The target is a DUF192 domain-containing protein from Halobiforma.

Target sequence: MRRRLVLASTGSIVLTSLSGCLSSVRGFFRDDEIDGHESGEIEVVVEGESIDFTADRFQAENAEDSSVYFHFHEGHEPWFMERKRVTFAEAIDLLPHFAYENADGNHVVTFDGTTYDERDGGTTIRFEINGEAVDPTERKLYDGDELFLEIATED

Starting binder sequence: MIVRVRVREENRKRFVRQLKMFSEAVRQPVEPVFLGGGLAEVEIEERDREYFQIAFGSLAEILN

Computed backbone of the complex, before any changes:
């Protein structure tokens, strides 16, 4: 038998969340709040080397500077997003050992103390979601998103 | 609901730290009741059971 009742208020919540219109409702009304968790996949390639996010130093159980908003769990490959929907750029800035900055419209990513700046000749920084190039500072992450970041340098 | 876990001594600190992060993630206070011998009970909302299993599966043996 199903519990009901206060479900009338639950039904209202479902209506607002279902309409996708939550994103079109004034931005102050839950458009960036997550009730539960969302997850997806990620690949980050730095100078030809794929980053292993299953390593202890990236996981909430082991990395004390992990964020509640975007993180990894030990024994699980997916990223997890909770409490607040973040953009791809914010997600990278929240990971242990990473930082992101947009400098006058240029991507700047720091990894393991090395800063890669798109303004430097020979540096290319690419952000893709589900196989398509995106603006990481504006593209919010959603459940099931496959994230890709490539940092390539010449010479 | 009440989740019963067995936490090995070497995981005790990580378990307690992870409970604080879990509590923050679900926006509710979550307190363990330690029963001795590595046993603990944790009260959570039923809707959070799957997430609890994800967050704690490597740190503790979940008994129920």
């Amino acid at each position: 038998m199903r519990r009901r009742l206060v479900l009338a208020s639950t039904g209202s919540i479902v209506l607002t969340s279902l309409s996708g219109c939550l994103s079109s409702v004034r931005g102050f009304f839950r458009d960036d709040e997550i009730d539960g968790h969302e997850s997806g996949e990620i690949e980050v390639v730095v100078e030809g080397e794929s980053i292993d996010f299953t390593a202890d130093r990236f996981q909430a159980e082991n990395a004390e500077d992990s964020s509640v908003y975007f993180h990894f769990h030990e024994g699980h490959e997916p990223w997890f997003m909770e409490r607040k929907r973040v953009t791809f750029a914010e997600a990278i800035d929240l990971l242990p050992h990473f930082a992101y900055e947009n400098a006058d419209g240029n991507h700047v990513v720091t990894f393991d103390g090395t800063t890669y700046d798109e303004r430097d000749g020979g540096t290319t920084i690419r952000f893709e979601i589900n196989g398509e190039a995106v603006d990481p500072t504006e593209r919010k992450l959603y459940d099931g998103d496959e994230l890709f970041l490539e940092i390539a340098t010449e010479d | 609901m009440i989740v019963r876990v067995r936490v090995r001594e070497e995981n005790r600190k990580r378990f307690v730290r992870q409970l604080k992060m879990f509590s923050e993630a679900v926006r509710q206070p979550v307190e363990p009741v330690f029963l001795g011998g590595g046993l603990a009970e944790v009260e959570i909302e039923e809707r959070d059971r799957e997430y609890f299993q994800i967050a704690f599966g490597s740190l503790a043996e979940i008994l129920n």

Nothing here was measured in a laboratory: the structures and the effects on binding are all computed predictions.

## Trial 1: Ile54

With alanine in place of the binder's Ile54, the design ranks lower than the starting one. The isoleucine, on helix 2, rests against the target's His73, His76 and Phe80. The variant cannot be placed reliably on the target, but a methyl group is probably too small to cover these rings. Ile54 stays.

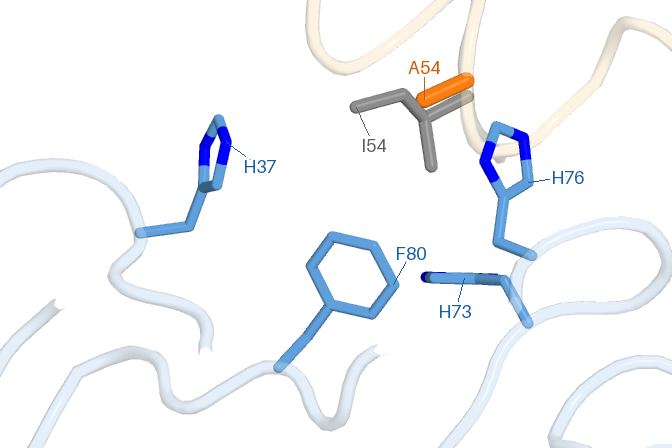
Alanine (orange) in place of Ile54 (gray), overlaid on the earlier pose, with target residues His73, His76 and Phe80 in blue. Here and below, any dashes link polar atoms that lie close in one sampled model; only those that persist from model to model count as bonds in the text.

## Trial 2: Arg27

Glutamate in place of Arg27, in a binder loop, is predicted to be harmful. The arginine forms a salt bridge with the target's Glu33 and lies against its Arg83, despite their shared charge. The variant's pose is uncertain, but repulsion from Glu33 may outweigh any attraction to Arg83. The mutation is dropped.

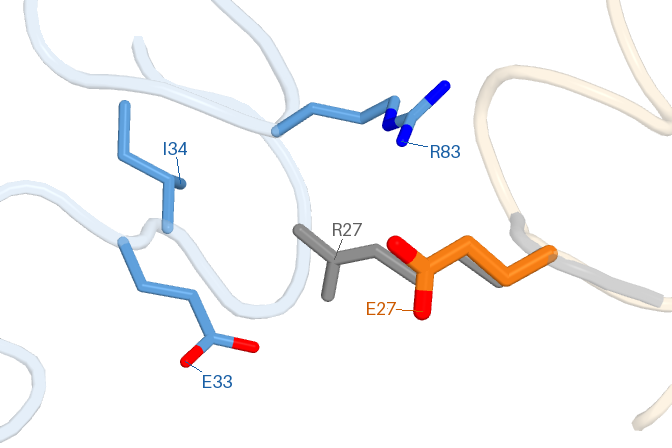
Glutamate in place of Arg27, overlaid on the earlier pose, near target residues Glu33, Ile34 and Arg83.

## Trial 3: Arg17

Methionine in place of Arg17, on the binder's helix 1, is predicted to destabilize the complex. Arginine donates a hydrogen bond to the target's backbone at Glu61 and lies along Glu64. No dependable pose emerges for methionine, which is long but lacks the charge and donor groups that seem to suit this acidic loop. The starting design remains the best so far.

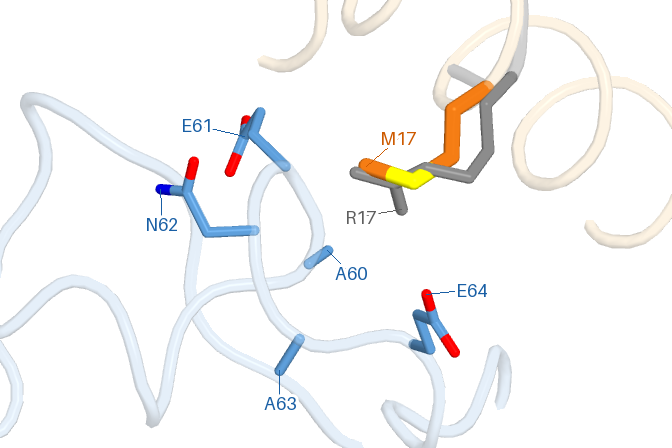
Methionine in place of Arg17, beside the target loop from Ala60 to Glu64.

## Trial 4: Tyr51

With arginine in place of Tyr51, on helix 2, the design ranks far higher. The tyrosine hydrogen-bonds to the target's His71, His73 and Glu82. Arginine trades these bonds for a salt bridge with Glu82 and hydrogen bonds to the target's backbone at Asp35 and Gly36, while staying against His37. A long, positive side chain plausibly suits this patch by joining a carboxylate to nearby backbone carbonyls.

Elsewhere, the binder's Met21 gains contact with target Val68, its Ala25 meets Glu82, and its Arg27 bonds to the backbone of Ile34. Arg51 is carried forward.

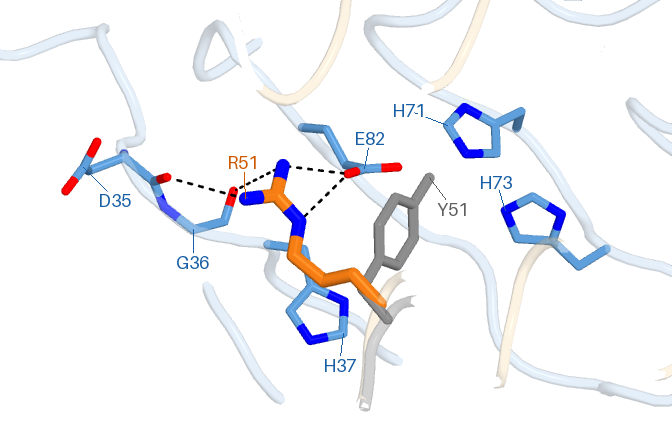
Arginine in place of Tyr51, among target residues Asp35, Gly36, His37, His71, His73 and Glu82.

## Trial 5: Gln18

Leucine in place of Gln18, on helix 1, is predicted to be helpful. Glutamine's hydrogen bond to the target's His73 gives way to packing against Ala60 and Glu61, and binder Arg14 loses its salt bridge with target Glu74. Burying a nonpolar side chain may be worth more here than these polar contacts, which must compete with water. Leu18 joins Arg51 in the best design so far.

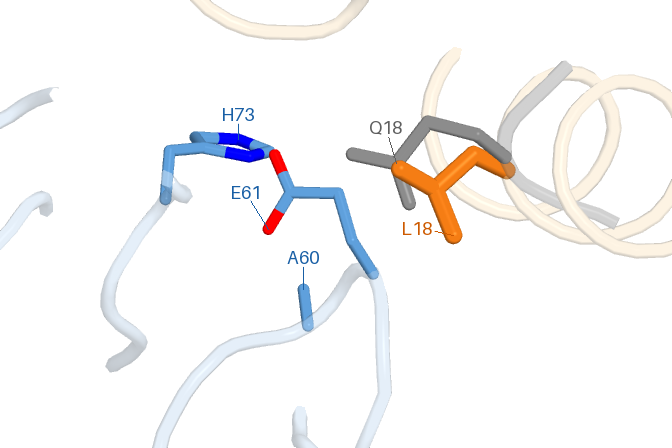
Leucine in place of Gln18, with target residues Ala60, Glu61 and His73.

## Trial 6: Ala25

Tyrosine in place of Ala25, on helix 1, is predicted to destabilize the complex greatly. The alanine sits against the target's Glu82, the salt-bridge partner of binder Arg51. The variant has no trustworthy placement, but a large ring could well crowd this spot. Ala25 is kept.

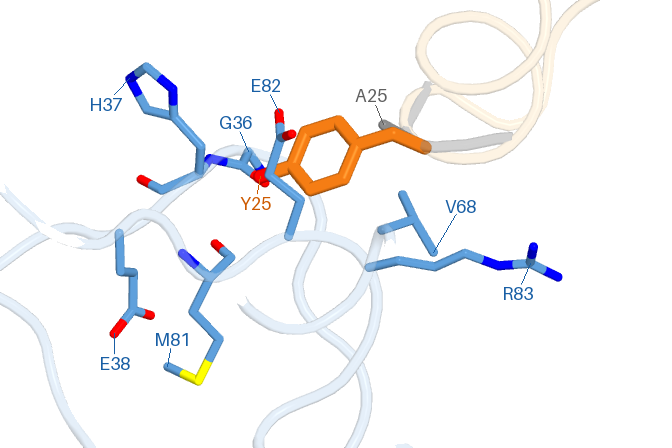
Tyrosine in place of Ala25, overlaid on the earlier pose, near target residues His37, Val68, Glu82 and Arg83.

## Trial 7: Arg17 and Ile54

Combining phenylalanine in place of Arg17 with serine in place of Ile54 gives a design that ranks far lower. In the best design so far, Arg17 bonds to the target's backbone at Ala60 and Glu61, while Ile54 covers target His73, His76 and Phe80.

How the variant would sit is unclear. Phenylalanine cannot donate those hydrogen bonds, and serine offers little nonpolar surface, so either or both could be responsible. Neither is kept.

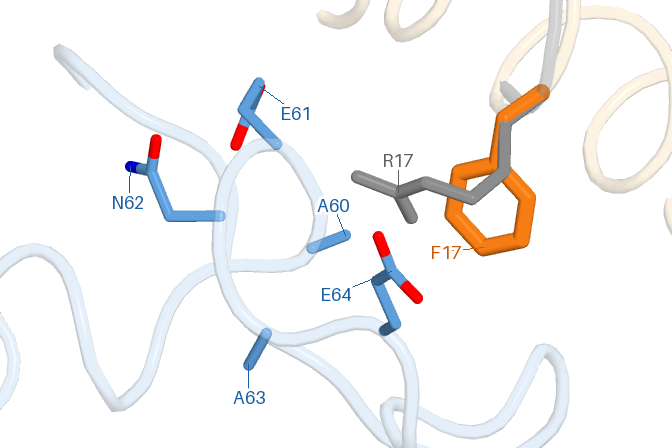
Phenylalanine in place of Arg17, overlaid on the earlier pose, beside target residues Ala60 to Glu64.

## Trial 8: Glu24 and Arg51

Together, tryptophan in place of Glu24 and tyrosine in place of Arg51 are predicted to be very harmful. Glu24, on helix 1, only grazes the target's Val68 and Arg83. Tryptophan leans on both, and its backbone hydrogen-bonds to Arg83. Tyr51 recovers its bonds to target His71, His73 and Glu82, but arginine's salt bridge and backbone bonds disappear, and binder Met21 loses contact with target Ala60 and His71.

Trial 4 makes the loss of Arg51 a likely contributor, though the tryptophan's share is unknown. Both mutations are discarded, despite the new contacts.

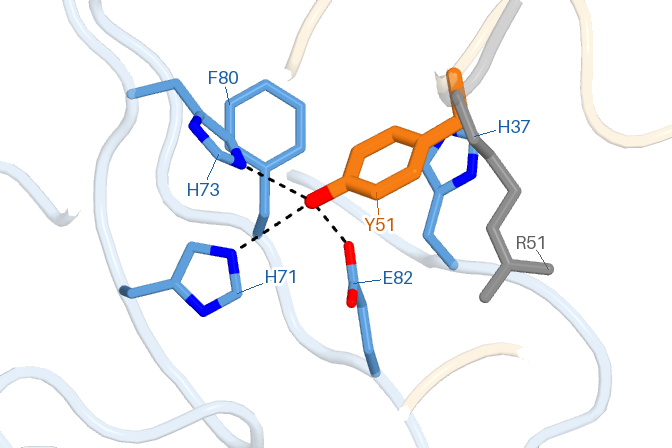
Tyrosine in place of Arg51, with the earlier binder overlaid on the new pose, near target residues His37, His71, His73, Phe80 and Glu82.

## Trial 9: Glu24

The design ranks far lower with tyrosine in place of Glu24. The glutamate's faint contact with the target's Val68 and Arg83 does not explain so large a drop, and the variant yields no reliable pose to inspect. Taken with trial 8, this hints that bulky rings fit poorly here. Glu24 stays.

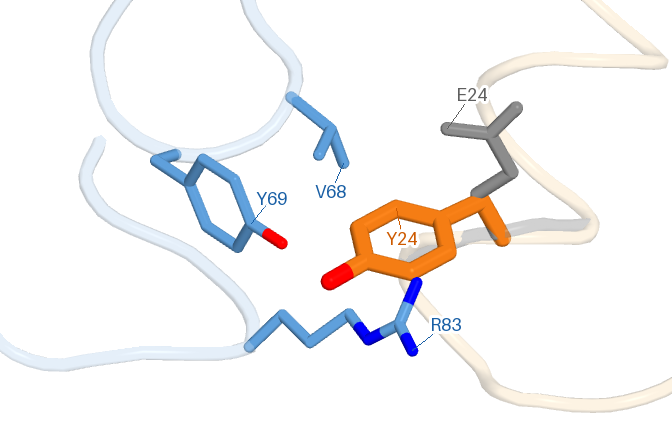
Tyrosine in place of Glu24, overlaid on the earlier pose, near target residues Val68, Tyr69 and Arg83.

## Trial 10: Ala55 and Ser58

Tyrosine in place of Ala55 and lysine in place of Ser58, both on helix 2, are together predicted to stabilize the complex. Alanine hardly reaches the target's Glu61 and His73, whereas tyrosine lies against His73 and Glu82 and hydrogen-bonds to the latter. Lysine keeps serine's contact with target Glu74 but loses the hydrogen bond.

The ring appears to fill unused space, and lysine's charge may suit its acidic neighbor, although no salt bridge is seen. This trial cannot separate the effects, and both mutations are carried forward.

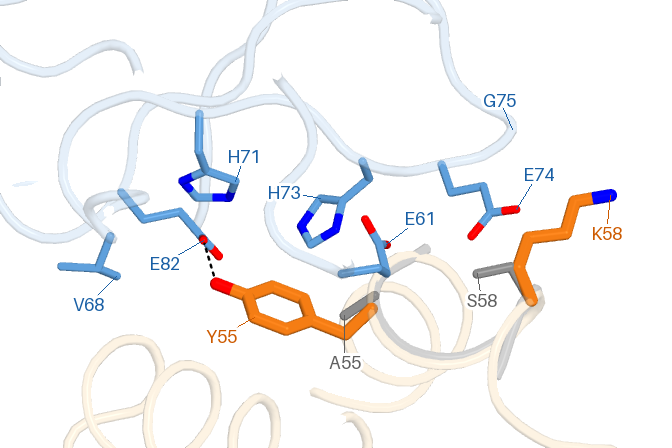
Tyrosine in place of Ala55 and lysine in place of Ser58, with target residues Glu61, His73, Glu74 and Glu82.

## Trial 11: Arg51 and Tyr55

A variant with glutamine in place of Arg51 and proline in place of Tyr55 ranks lower. Glutamine still bonds to the target's backbone at Gly36, but replaces the salt bridge to Glu82 with a hydrogen bond. Proline touches target His73 without reaching Glu82, and it tends to strain helices.

The binder's Arg14 and Ile54 gain contacts, while its Leu59 parts from target Glu61. Poorer pairing with Glu82 is a plausible cause of the drop, with no way to apportion it. Neither mutation is retained.

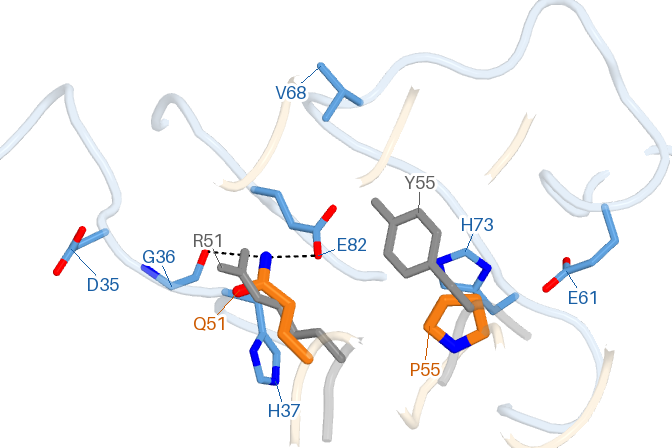
Glutamine in place of Arg51 and proline in place of Tyr55, with target residues Gly36, His37, His73 and Glu82.

## Trial 12: Arg17

Glutamate in place of Arg17 is predicted to be harmful. Arginine's bonds to the target's backbone at Ala60 and Glu61 vanish, along with its contact with Glu64, and glutamate finds no lasting partner. Binder Arg14 takes over the backbone bonds but gives up its own bond to target Asn62. As with methionine and phenylalanine, the likely problem is the removal of a positive donor beside an acidic loop. Arg17 stays.

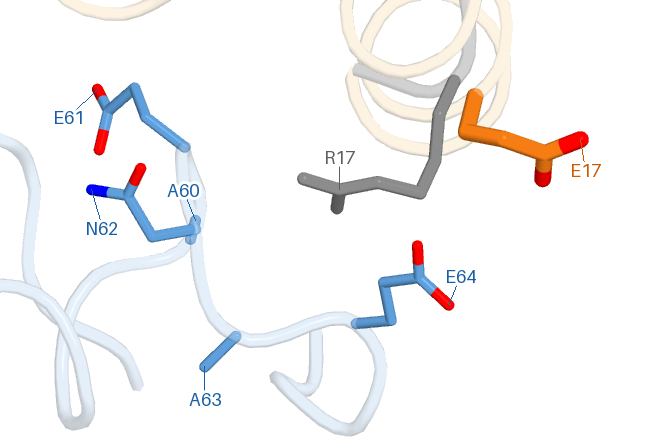
Glutamate in place of Arg17, beside target residues Ala60 to Glu64.

## Trial 13: Pro29 and Tyr55

With glutamate in place of Pro29 and alanine in place of Tyr55, the design ranks lower. Position 29, in a binder loop, makes no persistent target contact with either side chain. Alanine at 55 gives up the packing and hydrogen bond with target Glu82 and merely brushes Glu61 and His73. This points toward the missing tyrosine, although removing a proline could also loosen the binder's loop. Both mutations are dropped.

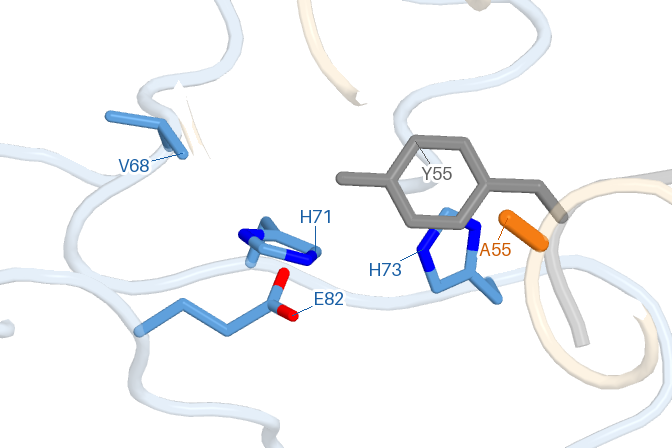
Alanine in place of Tyr55, with target residues Val68, His71, His73 and Glu82.

## Trial 14: Leu59

Tyrosine in place of Leu59, on helix 2, is predicted to destabilize the complex. Like leucine, it rests on the target's Glu61, and it also reaches Glu74 and hydrogen-bonds to it. Binder Arg14 gains contacts with Glu61 as well. These gains leave the result unexplained, and show that added contacts need not improve a design. Leu59 is kept.

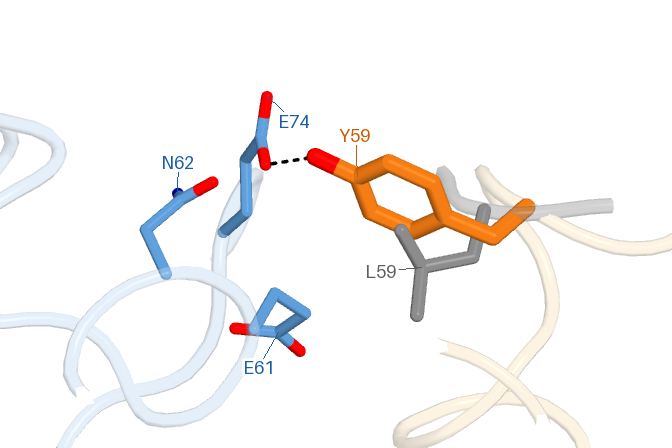
Tyrosine in place of Leu59, with target residues Glu61, Asn62 and Glu74.

## Trial 15: Tyr55

Arginine in place of Tyr55 is predicted to be very harmful. It removes the ring that lies against the target's His73 and Glu82, and the variant cannot be positioned with confidence. Binder Arg51 already pairs with Glu82, so another positive charge nearby may add repulsion while filling the space less well. Tyr55 stays.

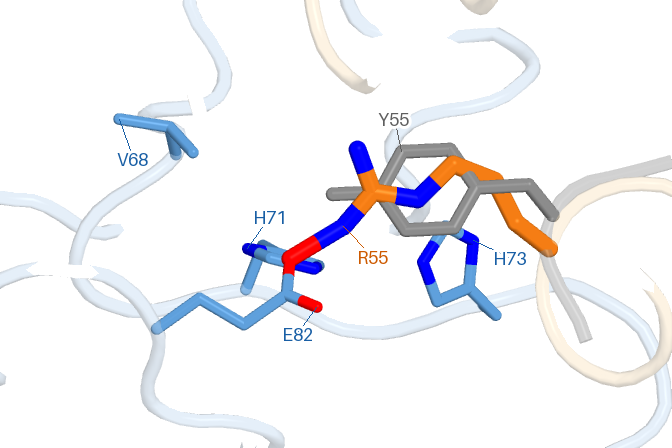
Arginine in place of Tyr55, with target residues Val68, His71, His73 and Glu82.

## Trial 16: Lys20

Glutamate in place of Lys20, on helix 1, is predicted to be harmless, ranking about level with the best design so far. Neither side chain stays in touch with the target, which probably explains why reversing the charge matters so little. With no clear gain, the mutation is not adopted.

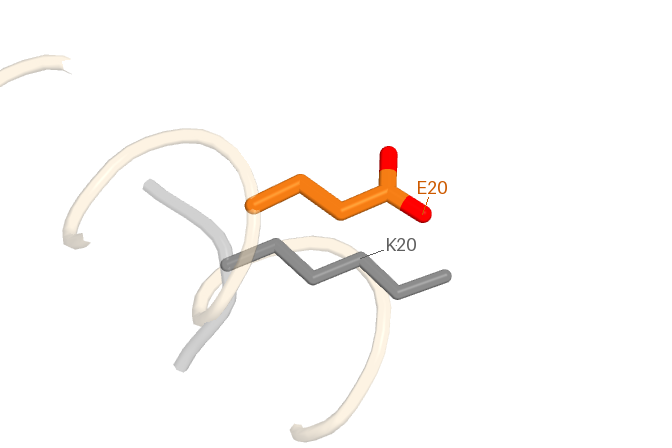
Glutamate in place of Lys20, with no target residue near enough to be drawn.

The best design overall comes from trial 10. It carries leucine in place of Gln18, arginine in place of Tyr51, tyrosine in place of Ala55 and lysine in place of Ser58. It ranks far higher than the start, and its interface is predicted with confidence.

Final binder sequence: MIVRVRVREENRKRFVRLLKMFSEAVRQPVEPVFLGGGLAEVEIEERDRERFQIYFGKLAEILN

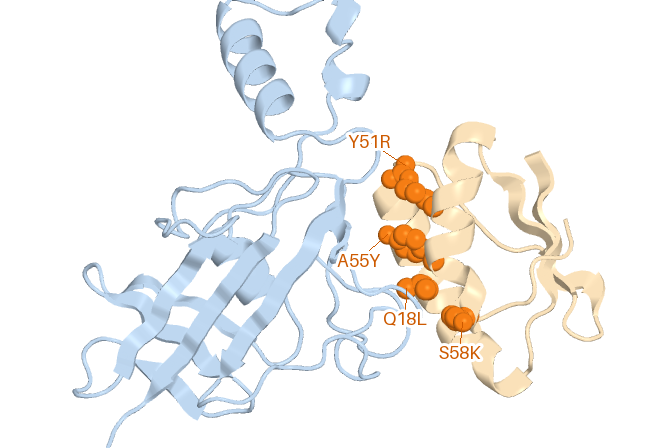
The final complex, with the target in pale blue, the binder in pale orange and the side chains that differ from the start as orange spheres.

Against this acidic, loop-rich site, the predictions favor arginine where it can reach a carboxylate or exposed backbone. Binder Arg51 links target Glu82 and Gly36, binder Arg17 bonds to the target's backbone at Ala60 and Glu61, and binder Arg27 pairs with target Glu33. The binder's Arg14 adds a hydrogen bond to target Asn62.

Between these polar contacts, the predictions favor nonpolar or aromatic side chains of suitable size: leucine at 18 against target Ala60 and Glu61, isoleucine at 54 against target His73, His76 and Phe80, and tyrosine at 55 against target His73 and Glu82. The binder's Met21, Lys58 and Leu59 extend the packing, though Met21 was never varied and Lys58 was never tested alone.

The predictions disfavor large rings at binder positions 24, 25 and 59, replacing the arginines at 17, 27 or 51, shrinking the side chains at 54 or 55, and arginine at 55. Positive charge thus appears to help only where it has a suitable partner and does not displace useful packing.